# Mutating a minibinder against ImpM

The target is ImpM, a type VI secretion system protein from Simiduia, and the sequence here may be one domain of it. The site is made largely of loops, with helices contributing both arginines and nonpolar side chains.

Target sequence: MNMLERTMGIYGKLPAHGDFIERNVPRRFLDVWDDWLQRCLANSHDAAGEEWLESYLTSPVWYFSLGHGVIDANPWIGIIVPSVDAVGRYFPLSIIVRLEPDDDPHFTLVNNSQHFDELADDVINAMQHGLTIEELWPSLQRKENQHFESAKLASRHLSDSNATLCQIEASDPQQSLARLSYAHTRLAHPCSSLWYCKPSAGVPSTCITLPGLPPADYFWPMISHHWDEL

Starting minibinder, 79 residues: MLVFDVTRAGYRWIVVAERHIDEDTGEIIFDVEVFNADRPDEEPHKVSISGIDNRKQLERFLKLLFGEDAKIELIEEEE

Folding the sequences together gives this model.
């Protein structure tokens, strides 16, 4: 058994705690991720002015797929949930999952969307009921292996053409489309990520792909849904 | 310093990798910059990679990054 091939971590703020909480997040991931989120929050405050808090409190859970080379050699998937600490300082809570080098991160995220929905629900429940990380983390770990199924890269380009081939045994064409999405995104931007949020009261689902992590000034549209300001 | 010319499906990239040792952990780190050769005014993507000790392992990572069908050529090697 290779327990290091897939690893779930959690980082950010929970209302039961007065400071950051962290479980099982590699140092290199944390350094990049925290720096990025700090810059995102700072830029969103500058962009939003007085509107920031209302927008943040109603902002969606974001699901993400970080391709190879975005953070490190491995692909990563996970969720970001709006959160706050015990003293009222706002900062998201992230659940991250390191995938194996031969996994397709876009498809693995989509194929396990119910799993991530359940993790998001558990995090939100912990926030609402003041659960500590000592109470929340074991329940998340118990779900880590339930119904989770990683999916391998299965796309290749045919020689001398722009054709991309995906051959898999699944009968559902959505599985092929998700793999083709990662293959095509990587053609133009080899170190790319995909981000989506689910629809909510009057706000449609948003899905975006881009090189690297989102620029810090994209965070305001992500939490406010004000994409027309870009 | 290692410099690779990477081509795939009509796209061309220049990859610059610099090897160093992290003073805190003793790990070998490759600082990698990925340039779009067809858009020289774009900023490169930058990433630091551990767990790669040598050129062969670095080339394997580049295959994961660009795809197995990518043509990867070492065009420059300096210390």
């Amino acid at each position: 058994m290779n327990m290091l091939e897939r690893t779930m971590g959690i980082y950010g703020k929970l209302p039961a705690h007065g400071d950051f909480i962290e479980r099982n997040v590699p140092r290199r991931f944390l350094d990049v991720w925290d720096d990025w989120l700090q810059r995102c929050l700072a830029n969103s405050h500058d962009a939003a002015g007085e509107e920031w808090l209302e927008s943040y409190l109603t902002s969606p859970v974001w699901y993400f797929s970080l391709g190879h080379g975005v953070i490190d050699a491995n692909p990563w998937i996970g969720i970001i949930v709006p959160s706050v600490d015990a003293v009222g300082r706002y900062f998201p809570l992230s659940i991250i999952v390191r995938l194996e080098p031969d996994d397709d991160p876009h498809f693995t995220l989509v194929n396990n969307s119910q799993h991530f929905d359940e993790l998001a629900d558990d995090v939100i429940n912990a926030m609402q009921h003041g659960l500590t990380i000592e109470e929340l983390w074991p329940s998340l770990q118990r779900k880590e292996n339930q119904h989770f199924e990683s999916a391998k890269l299965a796309s290749r380009h045919l020689s001398d053409s722009n054709a991309t081939l995906c051959q898999i045994e699944a009968s559902d064409p959505q599985q092929s489309l998700a793999r083709l999405s990662y293959a095509h995104t990587r053609l133009a931007h080899p170190c790319s990520s995909l981000w989506y949020c689910k629809p909510s009261a009057g706000v449609p689902s948003t899905c975006i792909t881009l090189p690297g992590l989102p620029p810090a000034d994209y965070f305001w549209p992500m939490i406010s849904h004000h994409w027309d300001e870009l | 310093m290692l410099v690779f010319d990477v081509t795939r499906a009509g796209y061309r990239w220049i990859v610059v990798a610099e090897r160093h040792i992290d003073e805190d952990t003793g790990e070998i780190i490759f600082d990698v910059e990925v340039f779009n050769a067809d858009r020289p005014d774009e900023e490169p993507h930058k990433v630091s990679i551990s767990g790669i000790d040598n050129r062969k392992q670095l080339e394997r990572f580049l295959k994961l990054l660009f795809g197995e069908d990518a043509k990867i050529e070492l065009i420059e090697e300096e210390e």

The binder's fourth strand lies against the target loop from H68 to A73, while its helix reaches target P101, R186 and P190. Binder D22 and E27 form salt bridges with target R28.

Every structure below is computed, and every gain, loss or tie is an estimate rather than a measurement. Each variant is built on the running best and compared with it.

## R to M at position 8

Q: Binder R8, on the first strand, rests against target L187. What happens with uncharged methionine?

A: The mutation is predicted to be harmless, and the running best stays. M8 touches target L187 and H157, and binder A9 also meets L187, but binder L65 loses its backbone hydrogen bond to target R186. The charge at position 8 seems dispensable.

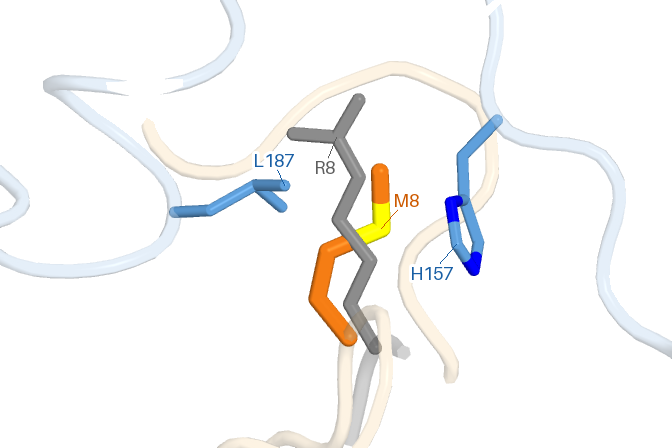
R to M at position 8, with the old side chain gray, the new one orange, and target H157 and L187 blue. Each close-up shows one of several predicted models, with close polar atoms joined by dashes; a bond that most other predictions lack is treated as absent in the text.

## F to Y at position 4

Q: Binder F4, also on the first strand, has no lasting contact with the target. Does adding a hydroxyl matter?

A: The variant ranks about the same and is not kept. Y4 makes no steady contact either, which probably explains the tie.

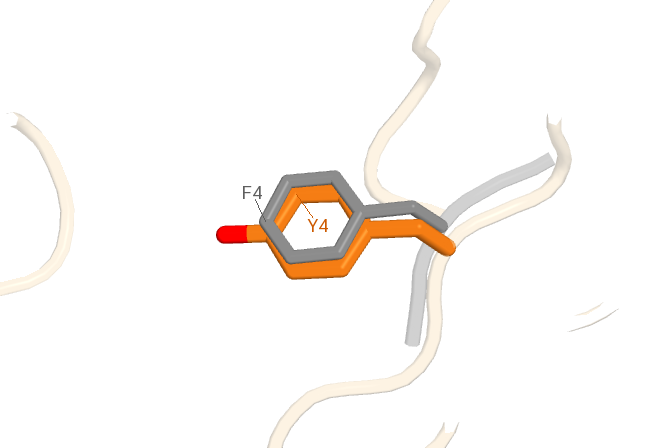
F to Y at position 4, with no target residue near enough to draw.

## V to I at position 47, I to W at 49, L to V at 64

Q: On the binder's fourth strand, V47 touches target G69 and I49 touches target D72 and A73. Helix residue L64 meets target P101 and hydrogen-bonds through its backbone to target R186. What if all three change?

A: The variant comes out behind in the prediction. I47 now contacts target V32, while W49 lies against target G69 and hydrogen-bonds to its backbone. V64 keeps both partners and adds target H68. The larger strand residues may disturb the fit along the loop, though no single mutation can be blamed.

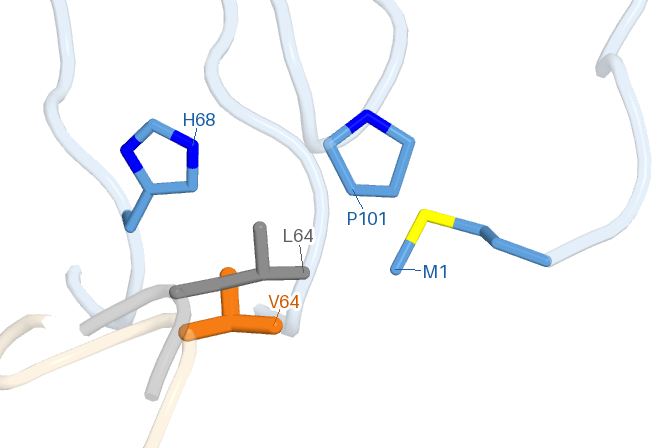
L to V at position 64, with target M1, H68 and P101.

## S to V at position 48

Q: Binder S48, on the fourth strand, only grazes target R28, I71 and D72. How does valine fare?

A: It outperforms serine in silico, giving a new running best. V48 settles against target R28, and binder H45 gains contact with target V70. Valine favors strands and probably offers a better surface for the hydrocarbon part of arginine.

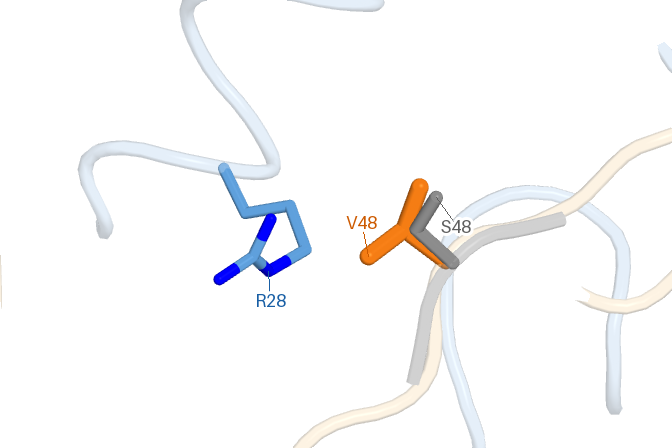
S to V at position 48, beside target R28.

## V to T at position 47

Q: Binder V47 sits against target G69. What does threonine, similar in shape but polar, do here?

A: The variant ranks worse. T47 still touches G69 and hydrogen-bonds to the target backbone at G69 and I71. However, binder I49 loses target D72 and A73, and binder R8 loses target L187. The new bonds may not repay the lost packing and the cost of taking a hydroxyl out of water.

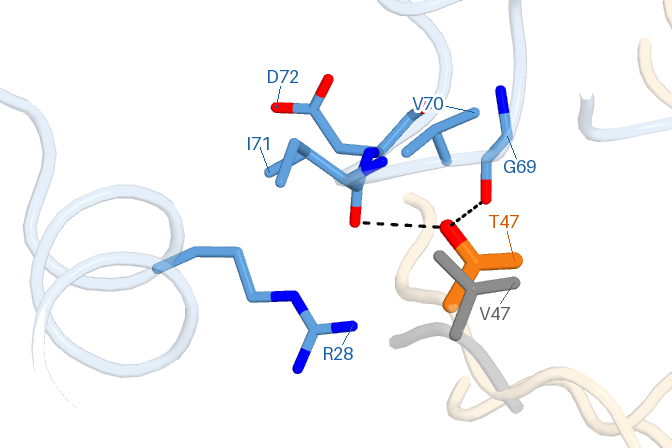
V to T at position 47, with target R28 and G69 through D72.

## R to Y at position 8

Q: Binder R8 leans on target L187. How does an aromatic ring compare?

A: Tyrosine is inferior by the score. Like methionine, it touches target H157 and L187, but binder H45 loses target V70 and binder L64 loses target H68. A rigid ring may be harder to accommodate than a flexible chain.

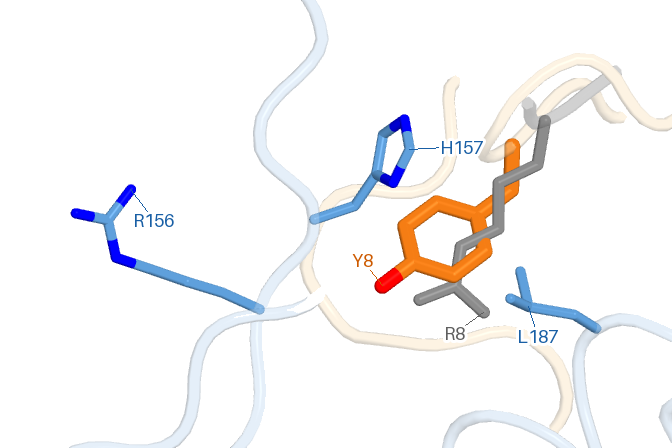
R to Y at position 8, with target R156, H157 and L187.

## L to K at position 65

Q: In the binder's helix, L65 contacts target H68, P190 and C191, and its backbone bonds to target R186. What follows from lysine?

A: The variant falls far behind in the prediction, with no reliable bound arrangement. A likely reason is that lysine brings a charge into a snug, partly nonpolar spot near a target arginine.

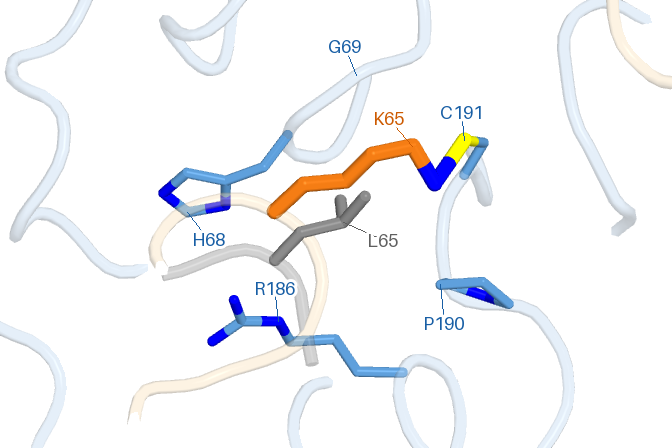
L to K at position 65, among target H68, G69, R186, P190 and C191.

## V to H at position 47

Q: Binder V47 faces target G69, which has no side chain. What if histidine takes its place?

A: This is predicted to be very harmful, and the binder cannot be placed with confidence. Packing against glycine means approaching the backbone closely, which may leave no room for a polar ring.

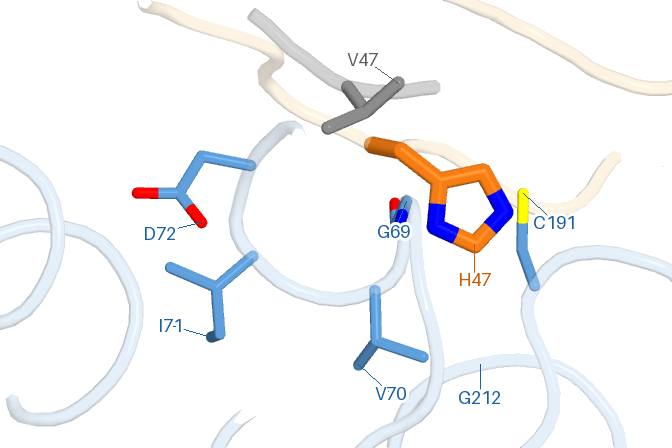
V to H at position 47, with target G69 through D72, C191 and G212.

## F to I at position 61, L to V at 64, L to E at 65

Q: In the binder's helix, F61 touches target A73, L64 touches target H68 and P101, and L65 touches target H68, P190 and C191. How does replacing all three turn out?

A: The variant ranks far worse and yields no trustworthy complex. Given the lysine result, burying a charge at position 65 is a plausible cause, but the other mutations may contribute.

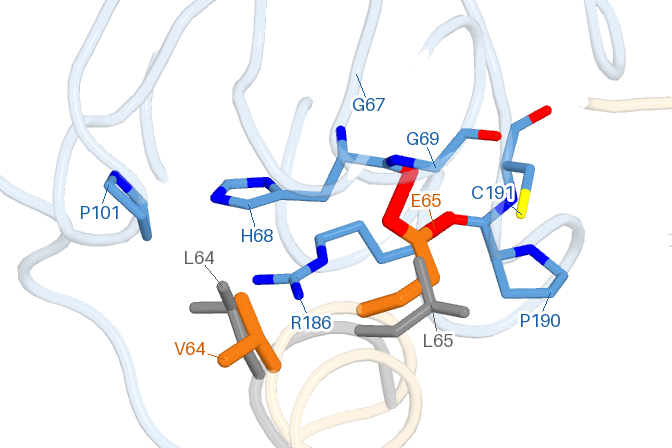
L to E at position 65 and L to V at 64, with target residues including H68, P101, R186 and P190.

## Y to F at position 11, W to Q at 13, V to L at 47

Q: On the binder's second strand, Y11 meets target L187 and W13 covers target A188, H189 and P190. What happens when they change along with V47, the partner of target G69?

A: The variant underperforms badly in silico, and its placement is uncertain. Losing tryptophan's broad face or crowding the loop with leucine could be responsible, but the effects cannot be separated.

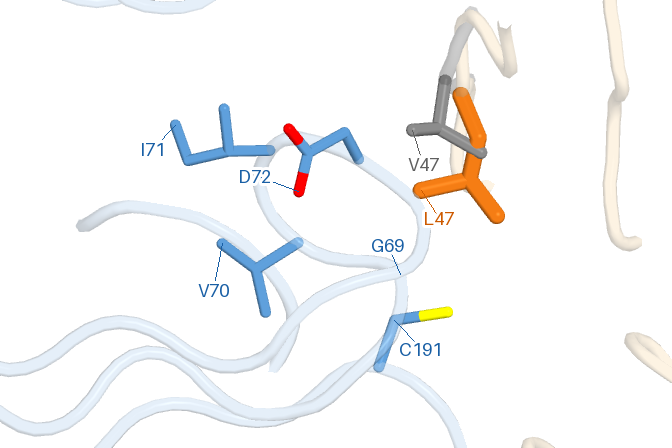
V to L at position 47, with the variant laid onto the earlier design's pose beside target G69 through D72 and C191.

## A to S at position 9, S to E at 50, L to N at 64

Q: Binder A9, in a loop, touches target H157. S50, on the fourth strand, brushes target R28, and L64 meets target H68 and P101. What do more polar side chains bring?

A: The prediction is about level, so none is kept. E50 forms a salt bridge with R28, while S9 makes only glancing contacts. N64 loses H68 but retains P101 and the backbone bond to target R186. Gains and losses may cancel.

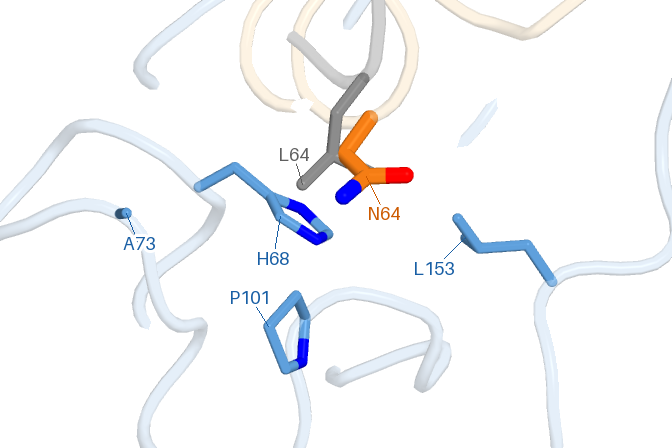
L to N at position 64, with target H68, A73, P101 and L153.

## L to F at position 64

Q: Binder L64 lies against target H68 and P101. How does the larger phenylalanine do?

A: It comes out behind in the prediction. F64 keeps those contacts and adds target D102, but binder W13 and H45 both lose target H189, and binder R8 sits near the like-charged target R186. The extra bulk may nudge the binder away from contacts elsewhere.

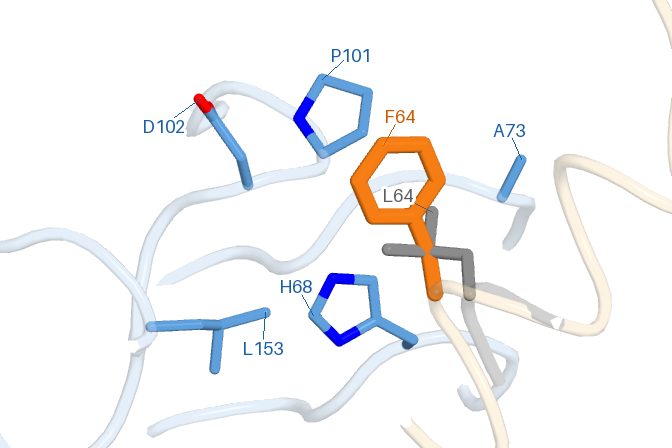
L to F at position 64, with target H68, A73, P101, D102 and L153.

## V to S at position 34

Q: Binder V34, on the third strand, hardly reaches target P190. Does serine make a difference?

A: The variant is far inferior by the score, with no dependable model of the complex. So faint a contact does not explain this. Valine may instead support the binder's own fold.

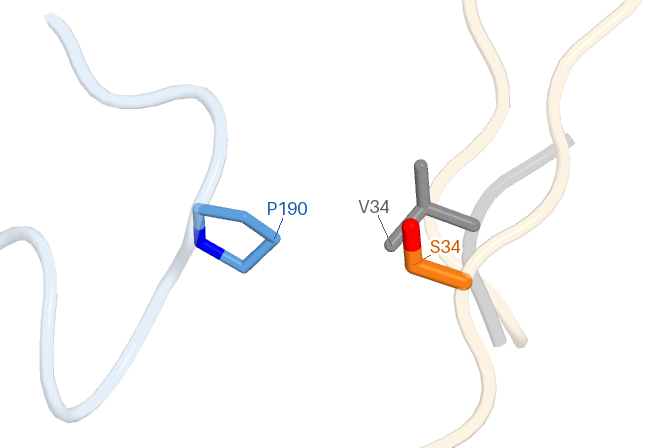
V to S at position 34, near target P190.

## L to A at position 65

Q: Binder L65 sits among target H68, P190 and C191. What comes of trimming it to a methyl group?

A: The mutation is predicted to be helpful and joins the running best. A65 touches only H68 and loses the backbone bond to target R186, while binder F61 gains target H68 and G69. A small, uncharged residue may let the helix settle better against that loop, even though several other contacts disappear.

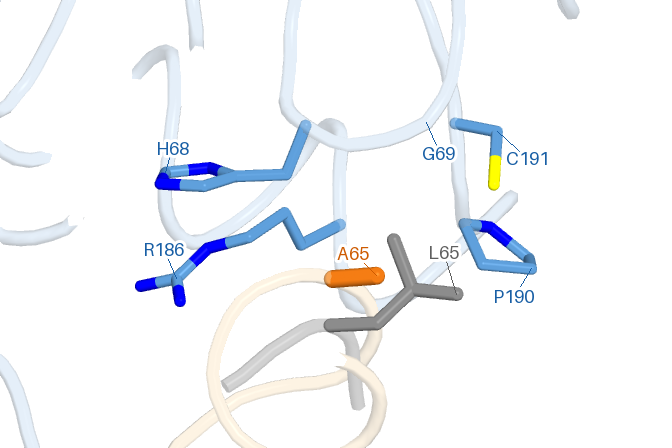
L to A at position 65, among target H68, G69, R186, P190 and C191.

## V to A at position 48, I to L at 49, S to P at 50

Q: Binder V48 rests on target R28, I49 meets target D72 and A73, and S50 skims R28. What if this whole stretch of strand changes?

A: The variant comes out ahead in the prediction and becomes the running best. P50 now lies against R28 as A48 largely withdraws, and L49 keeps D72 and A73. Binder A65 loses target H68. Proline may take over valine's packing role while stiffening the backbone, but the credit belongs to the set.

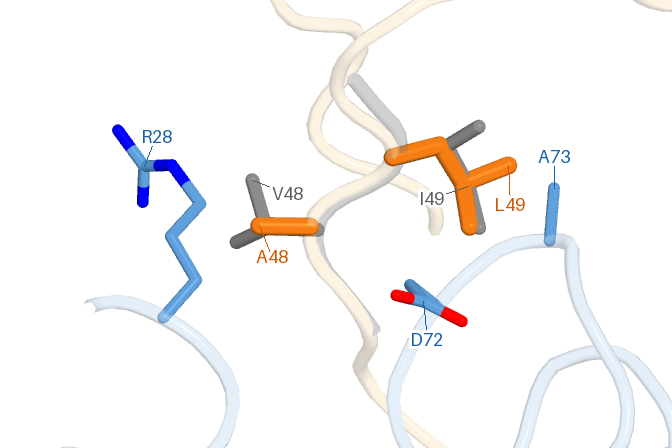
I to L at position 49 and V to A at 48, with target R28, D72 and A73.

## H to F at position 45

Q: Binder H45, on the fourth strand, hydrogen-bonds to the backbone of target G69 and touches target C191. How does a nonpolar ring compare?

A: It ranks far worse. F45 contacts target G69, H189, C191 and G212, but its ring cannot make the hydrogen bond. Broader packing apparently fails to replace that polar anchor.

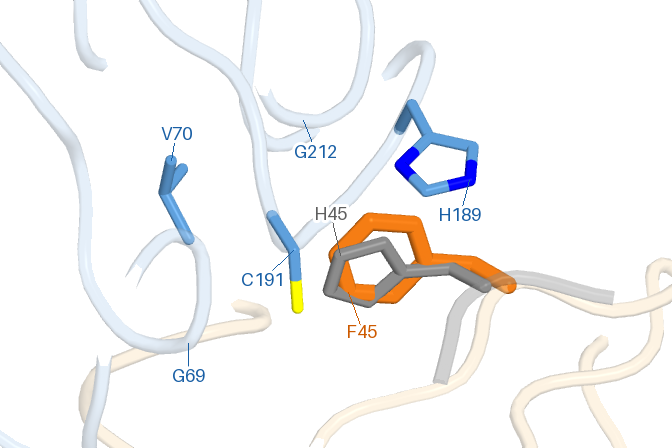
H to F at position 45, with target G69, V70, H189, C191 and G212.

## D to E at position 24

Q: Binder D24 sits in a loop with no consistent target contact. Does a longer acid change anything?

A: The designs roughly tie in silico, and the running best stands. E24 keeps the charge and also finds no steady partner, so the interface probably sees little difference.

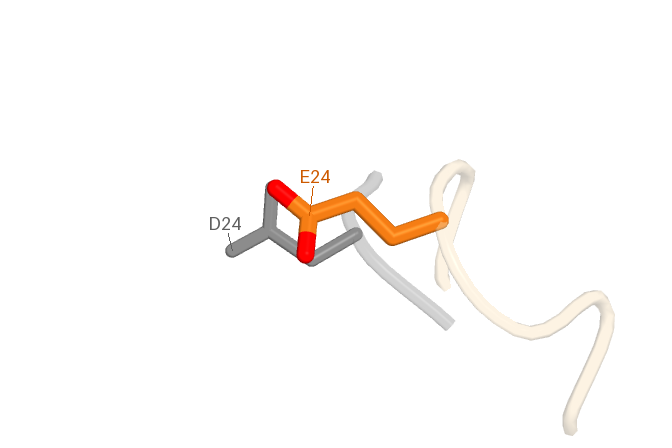
D to E at position 24, with no target residue close enough to show.

## The overall best design

The final running best ranks far better than the start, and its predicted interface is confident. It carries S to A at position 48 (by way of valine), I to L at 49, S to P at 50 and L to A at 65.

Final sequence: MLVFDVTRAGYRWIVVAERHIDEDTGEIIFDVEVFNADRPDEEPHKVALPGIDNRKQLERFLKLAFGEDAKIELIEEEE

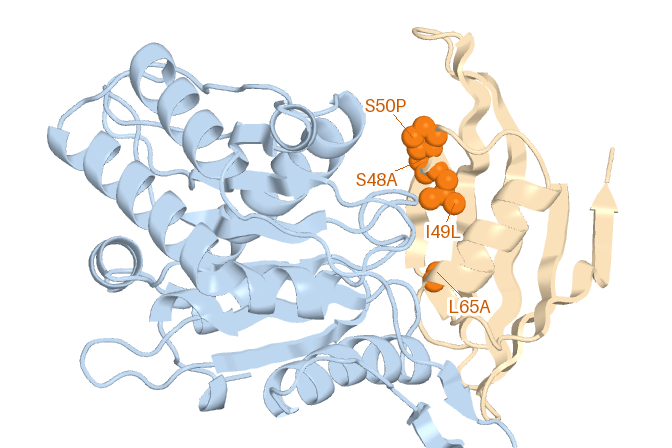
The final complex, with the target pale blue, the binder pale orange, and side chains that differ from the start as orange spheres.

## What ImpM wants from a binder

The predictions favor a close fit along the target loop from H68 to A73. On the binder, that means a hydrogen-bonding histidine at 45, a compact nonpolar valine at 47 and an aliphatic residue at 49. Binder F61 meets the same loop, and nearby position 65 does best with alanine.

Around this center, the favored design sets binder W13 and F66 against target P190, and binder L64 against target H68 and P101 with a backbone bond to target R186. Target R28 receives both a salt bridge from binder D22 and nonpolar packing from binder I29 and P50.

The predictions disfavor a charge at binder position 65, polar or bulkier residues at 47, aromatic rings at 8 and 64, phenylalanine at 45 and serine at 34. They also caution against adding contacts for their own sake, since several variants reach more of the target locally and still rank worse.